Designing a minibinder against a MarR family regulator

A tryptophan, with its broad aromatic ring, was the most distinctive residue of the surface examined here. It belonged to the target, a MarR family transcriptional regulator from Alphaproteobacteria. All structures and judgments of binding below were predicted by computation, and none was measured.

Target sequence: MAKDAPDAAAGAGADEPALRLPDYLPYRLSVASNQVSRLIARAYQDRFGLSIWEWRVIAVLGAGEALTAQAICEATAMDKVSVSRAIRSLDDRGLVARTPQEADRRASDVSLTDAGRAVYAEIAPLALVYEQALLEGFSETEREMLDGLLTRLEERAASLASEGGPSDDPSGLSRRPPGSATAR

Starting binder, 69 residues long: DEDKAIKALDRIIDKAEEKGIDLLDVEFHMLFANQLFPIYSAKEILKIVYKHFFGKDDEYEEFEAIFDE

Predicted starting complex, target first:
């Protein structure tokens, strides 16, 4: 499985930095995320016939805002192909709807339908039960620290990604644009 | 193009189901490949995922042809 990023042996030398995967934070985050997600996904996949891709889209939209496909990619850290496929599948099932943006766009907002909201309402409590089980044994302070550190990491990554680009907003960490183009 | 990439992913999923491969593994492998190779095109990622599960088997050329237009 991990053949794409050789176990740093390819770069290990006295004169060269080496990626030591067990110590490399992005790798560790990826592994932890997949283990957590794998635990949860089988519960809703069997019960509701949803892929992890579809669930992630529903979960992000469940926060109550319509989002473009690009914003969904950013919010879920999913690639465009997987997001587009999931939106299409959910649309075909009547769980999401596309609404063209008023600025006469090629872009559309994606939102949960009433049926999609109902599915979200059934799955979200289960997802929270799994989260609670995963965090059993963590103190309240440890849970708060974990949340804060993840937030800081995300914000820092977004800031660094925007530093050399033509972006108008160097923070890059902002939520969805409020009503799309605030720079009007 | 996006439609071709979705069709290719559908092909991978259909084939995985035929072979009794857990679709959750396909889903996570897509996620891993995109995380490890963020500058690769969707076509390149999908070829990597196909080869991971099936190798360059008898159907690989037909799979690649999805991207040829």
């Amino acid at each position: 499985m991990a053949k794409d990023a050789p176990d740093a042996a390819a770069g290990a030398g006295a004169d060269e930095p080496a990626l030591r995967l067990p110590d490399y934070l992005p790798y560790r985050l990826s592994v932890a995320s997949n283990q957590v997600s794998r635990l949860i996904a089988r519960a809703y996949q069997d019960r509701f016939g949803l892929s992890i891709w579809e669930w992630r889209v529903i979960a992000v939209l469940g926060a109550g805002e319509a989002l473009t496909a690009q914003a969904i990619c950013e919010a879920t850290a999913m690639d465009k192909v997987s997001v587009s496929r999931a939106i299409r599948s959910l649309d075909d099932r009547g769980l999401v709807a596309r609404t063209p943006q008023e600025a006469d766009r090629r872009a559309s907002d994606v939102s949960l339908t009433d049926a999609g909201r109902a599915v979200y309402a059934e799955i979200a409590p289960l997802a929270l039960v799994y989260e609670q089980a995963l965090l059993e044994g963590f103190s309240e302070t440890e849970r708060e620290m974990l949340d804060g550190l993840l937030t800081r990491l995300e914000e820092r990554a977004a800031s660094l990604a925007s530093e050399g680009g033509p972006s108008d907003d160097p923070s890059g960490l902002s939520r969805r644009p409020p009503g799309s183009a605030t720079a009007r | 193009d996006e439609d071709k990439a979705i069709k290719a992913l559908d092909r991978i999923i259909d084939k995985a189901e035929e072979k009794g491969i857990d679709l959750l593994d396909v889903e996570f492998h897509m996620l891993f490949a995109n995380q490890l190779f963020p500058i690769y095109s969707a076509k390149e990622i999908l070829k990597i995922v196909y080869k991971h599960f099936f190798g360059k088997d008898d159907e690989y050329e037909e799979f690649e042809a999805i991207f040829d237009e």

The starting binder could not be placed on the target with confidence. It served as the first working design, and each variant was made from the current working design and compared with it.

The first variant changed aspartate 3 to glutamate in the binder's first helix, where no contacts could yet be assigned. The substitution was predicted to be neutral and was not kept. Lengthening the acidic side chain by one carbon left the binder's placement uncertain.

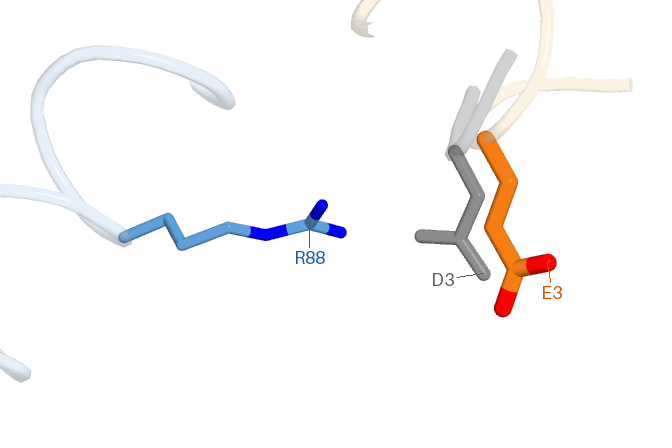
Aspartate 3 to glutamate with target Arg88, showing the old side chain in gray, the new one in orange and the target in blue. Each close-up shows one of several predicted models, with close polar atoms joined by dashes; the discussion ignores those that don't recur across predictions.

The next variant changed glutamate 2 to serine in the first helix, with methionine 30 to histidine and leucine 31 to tryptophan in the second. Together these were predicted to be deleterious, and the starting design stayed. Neither design docked reliably, so contacts could not explain the difference.

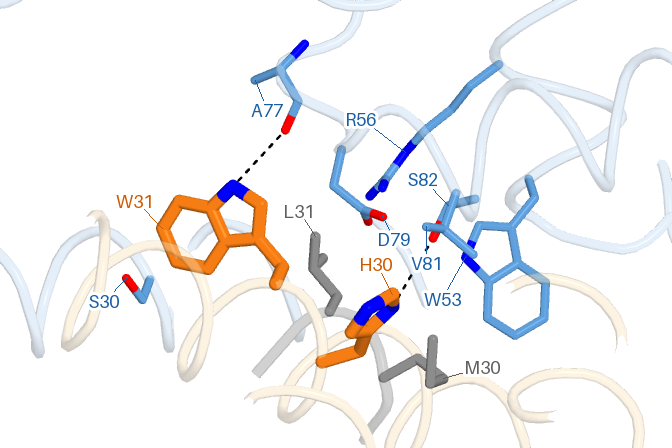
Methionine 30 to histidine and leucine 31 to tryptophan, with target residues including Trp53, Arg56 and Asp79.

Changing leucine 24 to phenylalanine, in the second helix of the still unplaced binder, was predicted to be beneficial. The binder now took a defined position, with Phe24 against target Ser37, Arg38 and Ile52. The larger nonpolar surface probably gave the helix a foothold, and this variant became the working design.

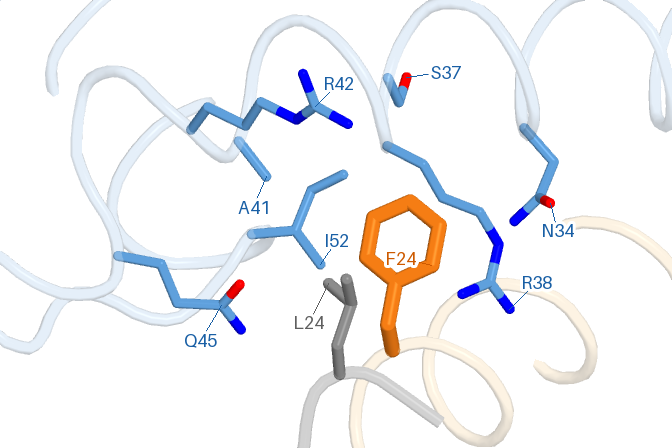
Leucine 24 to phenylalanine, with target residues including Ser37, Arg38 and Ile52.

Three substitutions followed: isoleucine 13 to glutamate, aspartate 25 to threonine and tyrosine 40 to leucine. Ile13, in the first helix, had rested on target Trp53 and Arg85, Asp25 had formed a salt bridge with target Arg38, and the loop residue Tyr40 had no lasting partner. The combination was predicted to be strongly deleterious, and the defined placement was lost. Charging a nonpolar contact and removing an ion pair were both plausible causes.

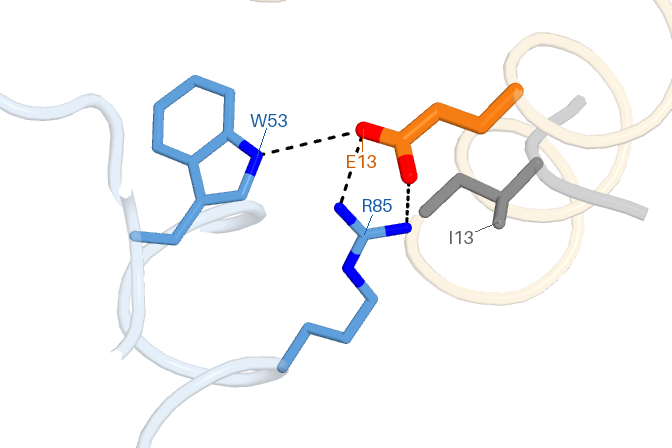
Isoleucine 13 to glutamate, with target Trp53 and Arg85.

Another variant changed phenylalanine 28 to leucine, replacing a second-helix ring that lay against target Ser30, Val31 and Asn34. The predicted effect was neutral, so Phe28 stayed. Leucine only grazed Ser30 and Asn34, while binder Gln35 lost its hydrogen bond to target Ser30 and binder Leu36 left target Tyr24. These losses did not explain why the variant fared about as well.

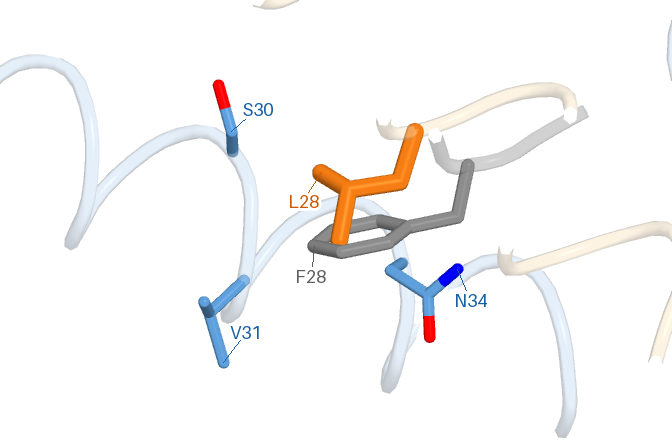
Phenylalanine 28 to leucine, with target Ser30, Val31 and Asn34.

Next came glutamate 2 to leucine, phenylalanine 24 to leucine and aspartate 58 to proline. Glu2 had hydrogen-bonded to target Ser84, Phe24 had covered target Ser37, Arg38 and Ile52, and Asp58 lay in a loop without steady contact. This set was predicted to be beneficial and was carried forward.

The binder shifted, placing Leu2 against target Lys80 and Val81 and leaving Leu24 on Ile52. Binder Leu9 gained target Trp53, Glu27 exchanged a salt bridge with target Arg56 for a hydrogen bond to Ser51, and Phe28 traded target Ser30 for Ser37. Binder Asp22 lost its salt bridge with Arg38. New nonpolar packing along the first helix may have outweighed the lost ion pairs, although this variant alone could not assign the credit.

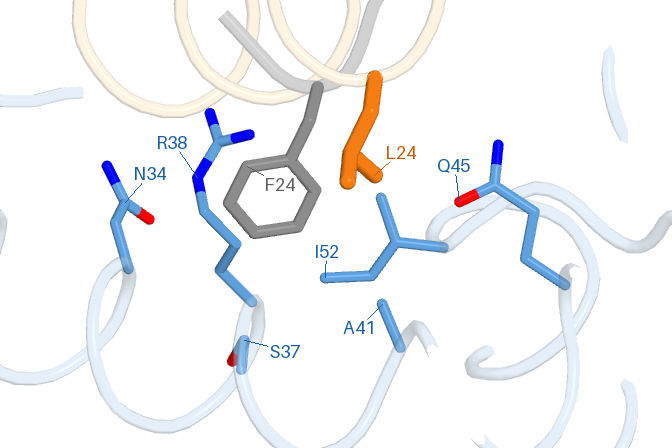
Phenylalanine 24 to leucine, with target residues including Arg38, Ala41 and Ile52.

Isoleucine 13 to glutamate was then combined with leucine 31 to phenylalanine and glutamine 35 to arginine. Ile13 had touched target Arg85, Leu31 had brushed target Asn34, Trp53, Arg56 and Met78, and Gln35 had hydrogen-bonded to target Ser30. The variant was predicted to be strongly deleterious and had no reliable placement. Both variants containing Glu13 had fared badly, which cast suspicion on that charge without isolating it.

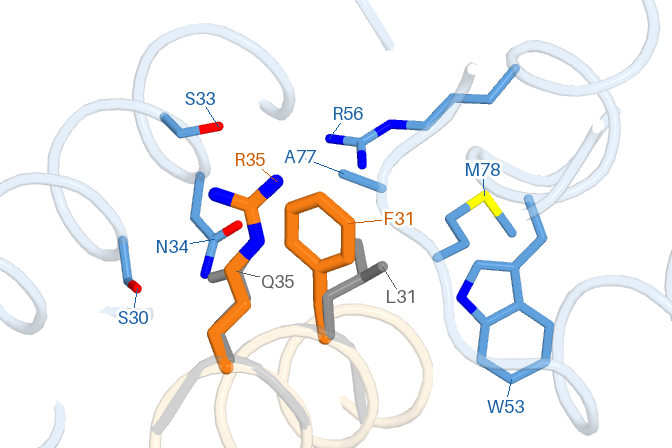
Leucine 31 to phenylalanine and glutamine 35 to arginine, overlaid on the earlier pose, with target residues including Ser30, Trp53 and Met78.

The following variant changed leucine 9 to alanine, aspartate 10 to glutamate and phenylalanine 37 to leucine. In the first helix, Leu9 had nestled among target Trp53, Val81 and Arg85, and Asp10 had paired with Arg85. The loop residue Phe37 had no consistent contact. The prediction was strongly deleterious, with no dependable complex. Alanine may have left a gap beside the tryptophan, though the other substitutions could have contributed.

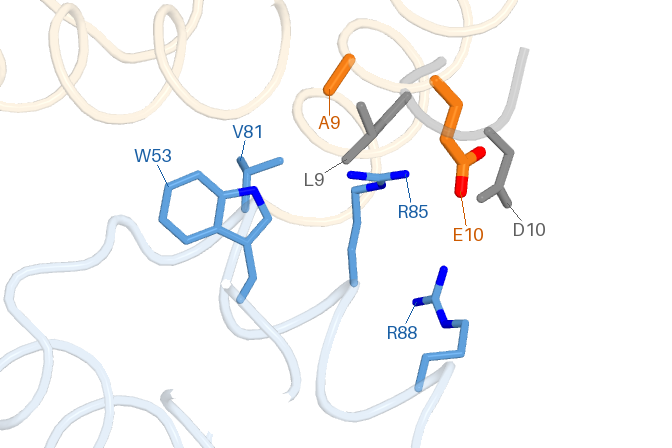
Leucine 9 to alanine and aspartate 10 to glutamate, with target Trp53, Val81, Arg85 and Arg88.

A single substitution, leucine 2 to glutamate, restored the original residue at the position touching target Lys80 and Val81. It was predicted to be strongly deleterious, and the binder no longer docked convincingly. This isolated Leu2 as important to the working design. Despite the nearby positive charge, the patch apparently favored a side chain that could cover the valine and the lysine's hydrocarbon stem.

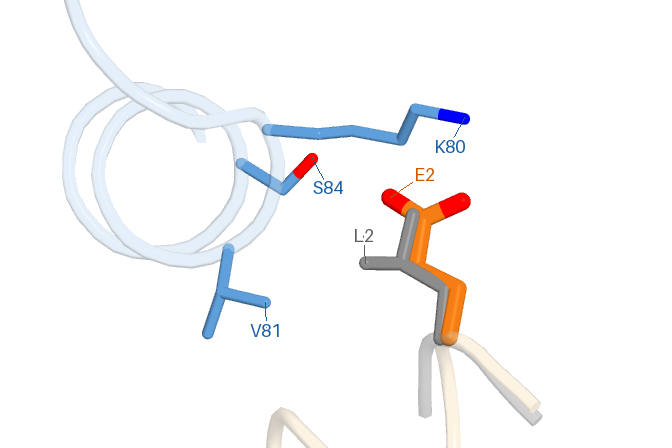
Leucine 2 to glutamate, overlaid on the earlier pose, with target Lys80, Val81 and Ser84.

Changing leucine 24 to glycine, at the second helix's contact with target Ile52, was also predicted to be strongly deleterious. No trustworthy placement remained. Glycine offers no side chain for packing and tends to destabilize helices, and either effect could have been responsible.

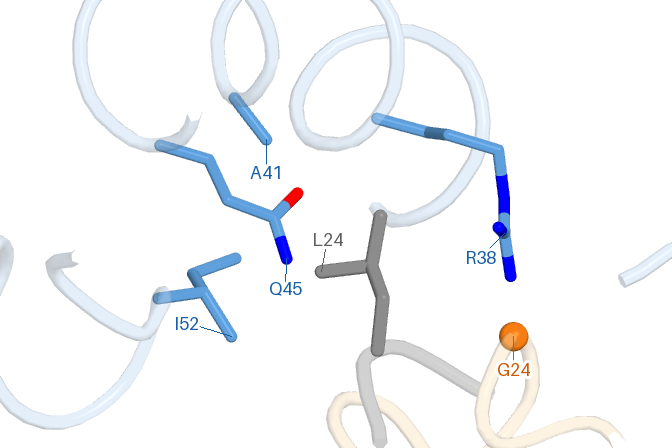
Leucine 24 to glycine, overlaid on the earlier pose, with target Arg38, Ala41, Gln45 and Ile52.

One turn along that helix came glutamate 27 to isoleucine. Glu27 had lain against target Ser51, Ile52 and Trp53, hydrogen-bonding to the serine and to the backbone of Ile52. The predicted result was strongly deleterious, and the docking became uncertain. An isoleucine side chain cannot accept hydrogen bonds, so it probably left these polar groups without a partner.

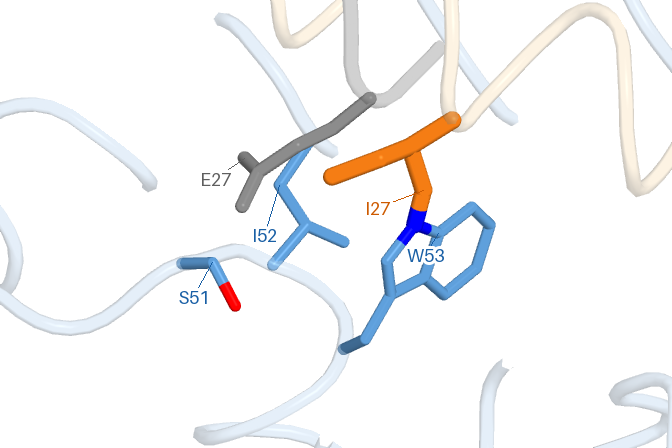
Glutamate 27 to isoleucine, with target Ser51, Ile52 and Trp53.

In the first helix, isoleucine 6 to valine shortened a residue that touched target Ser84, Arg85 and Arg88. This was predicted to be beneficial and entered the working design. Val6 retained only the contact with Arg85. The smaller side chain may have let the helix settle more comfortably, but the contacts gave no clear reason for the gain.

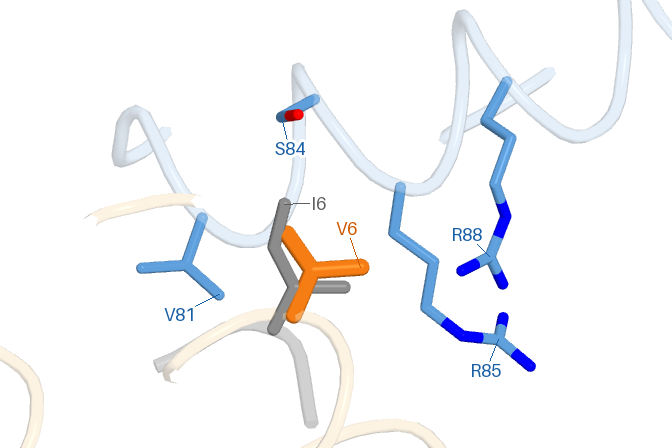
Isoleucine 6 to valine, with target Val81, Ser84, Arg85 and Arg88.

The next variant changed leucine 9 to methionine, phenylalanine 32 to serine and alanine 42 to histidine, in the first, second and third helices respectively. Leu9 had contacted target Trp53, Val81 and Arg85, Phe32 had covered target Val31 and Asn34, and Ala42 had just reached Val81. The set was predicted to be strongly deleterious. Met9 kept Trp53 and Arg85, Ser32 hydrogen-bonded to target Ser30 and Asn34, and His42 and Val6 met Val81. Binder Ile13 lost Trp53, and Gln35 lost its bond to Ser30. The new contacts perhaps failed to repay the lost nonpolar packing.

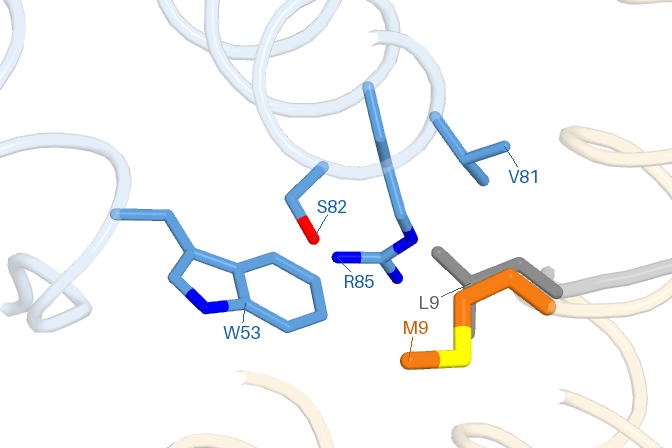
Leucine 9 to methionine, with target Trp53, Val81, Ser82 and Arg85.

On the binder's second helix, asparagine 34 to isoleucine replaced a residue hydrogen-bonded to target Asp79. A strongly deleterious effect was predicted. Isoleucine still touched the aspartate but made no hydrogen bond, so it probably shielded a charged group from water without compensation.

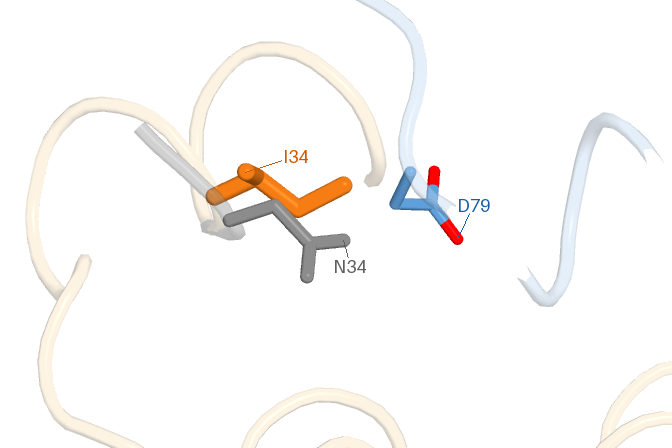
Binder asparagine 34 to isoleucine, with target Asp79.

Phenylalanine 32 to leucine was tried alone, at the contact with target Val31 and Asn34. It was predicted to be strongly deleterious, leaving the binder without a settled position. Since leucine is also nonpolar, the ring's size or flat shape seemed to matter, which was consistent with the earlier variant containing Ser32.

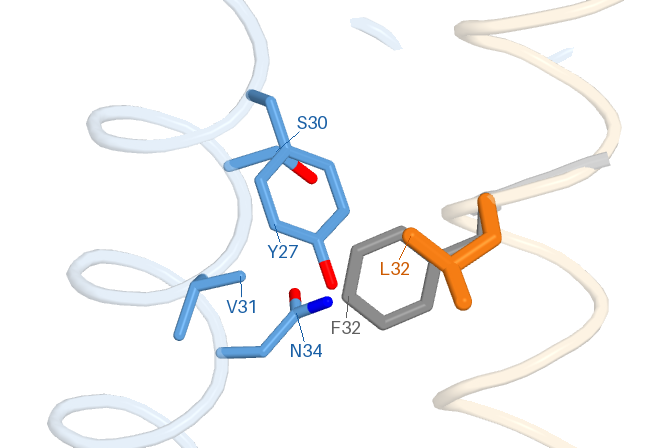
Phenylalanine 32 to leucine, overlaid on the earlier pose, with target Tyr27, Ser30, Val31 and Asn34.

Aspartate 10 to isoleucine altered a first-helix residue that now formed salt bridges with both target Arg85 and Arg88. This too was predicted to be strongly deleterious, and no reliable complex emerged. The two arginines probably needed a negative charge opposite them.

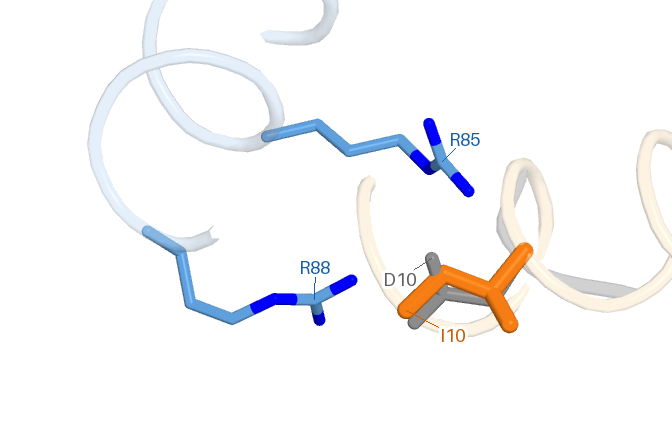
Aspartate 10 to isoleucine, overlaid on the earlier pose, with target Arg85 and Arg88.

Phenylalanine 28 to leucine then recurred, with the ring now lying against target Asn34, Ser37, Arg38 and Ile52. The substitution was predicted to be strongly beneficial and was kept. Leu28 fitted against Asn34, Arg38 and Ile52, and its backbone hydrogen-bonded to that asparagine. Binder Glu27 gained a backbone hydrogen bond to target Trp53 while losing its bond to Ser51. The smaller residue may have let the helix approach more closely. The same substitution had earlier been predicted to be neutral, presumably because it faced different neighbors before the binder shifted.

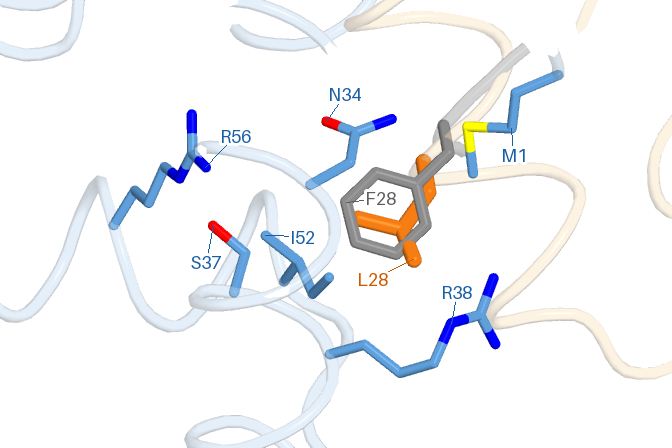
Phenylalanine 28 to leucine, with target residues including Asn34, Arg38 and Ile52.

A further variant changed leucine 2 to tyrosine, leucine 9 to phenylalanine and leucine 24 to glutamine. On the target, Leu2 had touched Lys80, Val81 and Ser84; Leu9 had touched Trp53, Val81 and Arg85; and Leu24 had touched Arg38, Ala41 and Ile52. The combination was predicted to be strongly deleterious. Both aromatic residues kept those partners, and Tyr2 added hydrogen bonds to Ser84 and the backbone of Lys80 and Val81. Gln24 stayed on Ile52 and bonded to target Arg38 and Gln45, and Glu27 regained its bond to Ser51. However, binder Ala5 lost Val81 and Val6 lost Arg85, suggesting that the larger rings may have propped the first helix away.

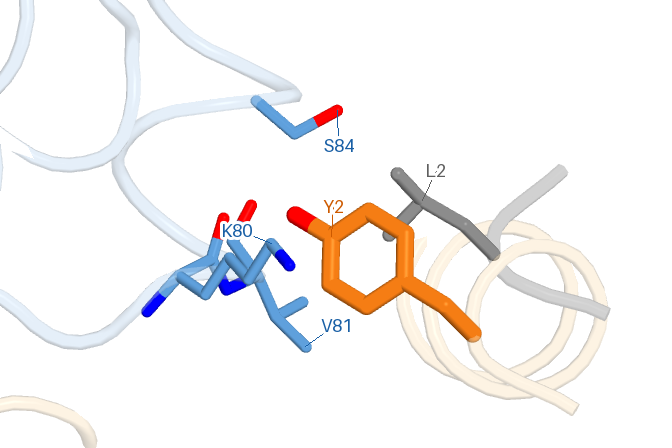
Leucine 2 to tyrosine, with target Lys80, Val81 and Ser84.

The best design was therefore the one carrying Leu2, Val6, Leu28 and Pro58, with position 24 back at its original leucine. It was predicted to be far better than the start, and its interface was modelled with confidence.

Final sequence: DLDKAVKALDRIIDKAEEKGIDLLDVELHMLFANQLFPIYSAKEILKIVYKHFFGKDPEYEEFEAIFDE

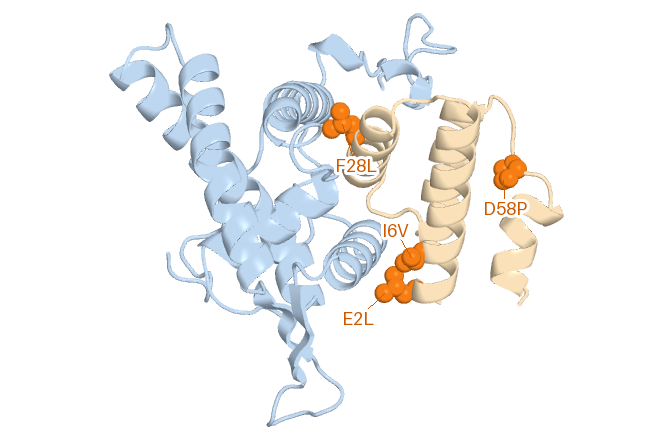
The final complex, with the target in pale blue, the binder in pale orange and side chains that differ from the start as orange spheres.

The predictions favored a binder that laid two helices around target Trp53. On the first, they favored moderately sized nonpolar residues: Leu2 against target Lys80 and Val81, Val6 against Val81 and Arg85, and, on less direct evidence, Leu9 on the tryptophan and Ile13 on Arg85. On the second, they favored Leu24 and Leu28 around target Arg38 and Ile52, and an aromatic ring at position 32, which finally rested on target Met1, Tyr27 and Ser30.

Beside this packing, the predictions favored an acidic Asp10 facing target Arg85 and Arg88, Glu27 accepting a hydrogen bond from the backbone of target Ile52, and binder Asn34 donating one to target Asp79. They disfavored making these polar residues nonpolar, placing glutamate at position 2, stripping the side chain from position 24 or removing the ring at 32. Glutamate at 13 and bulky rings at 2 and 9 also appeared best avoided, although those were seen only in combination with other substitutions.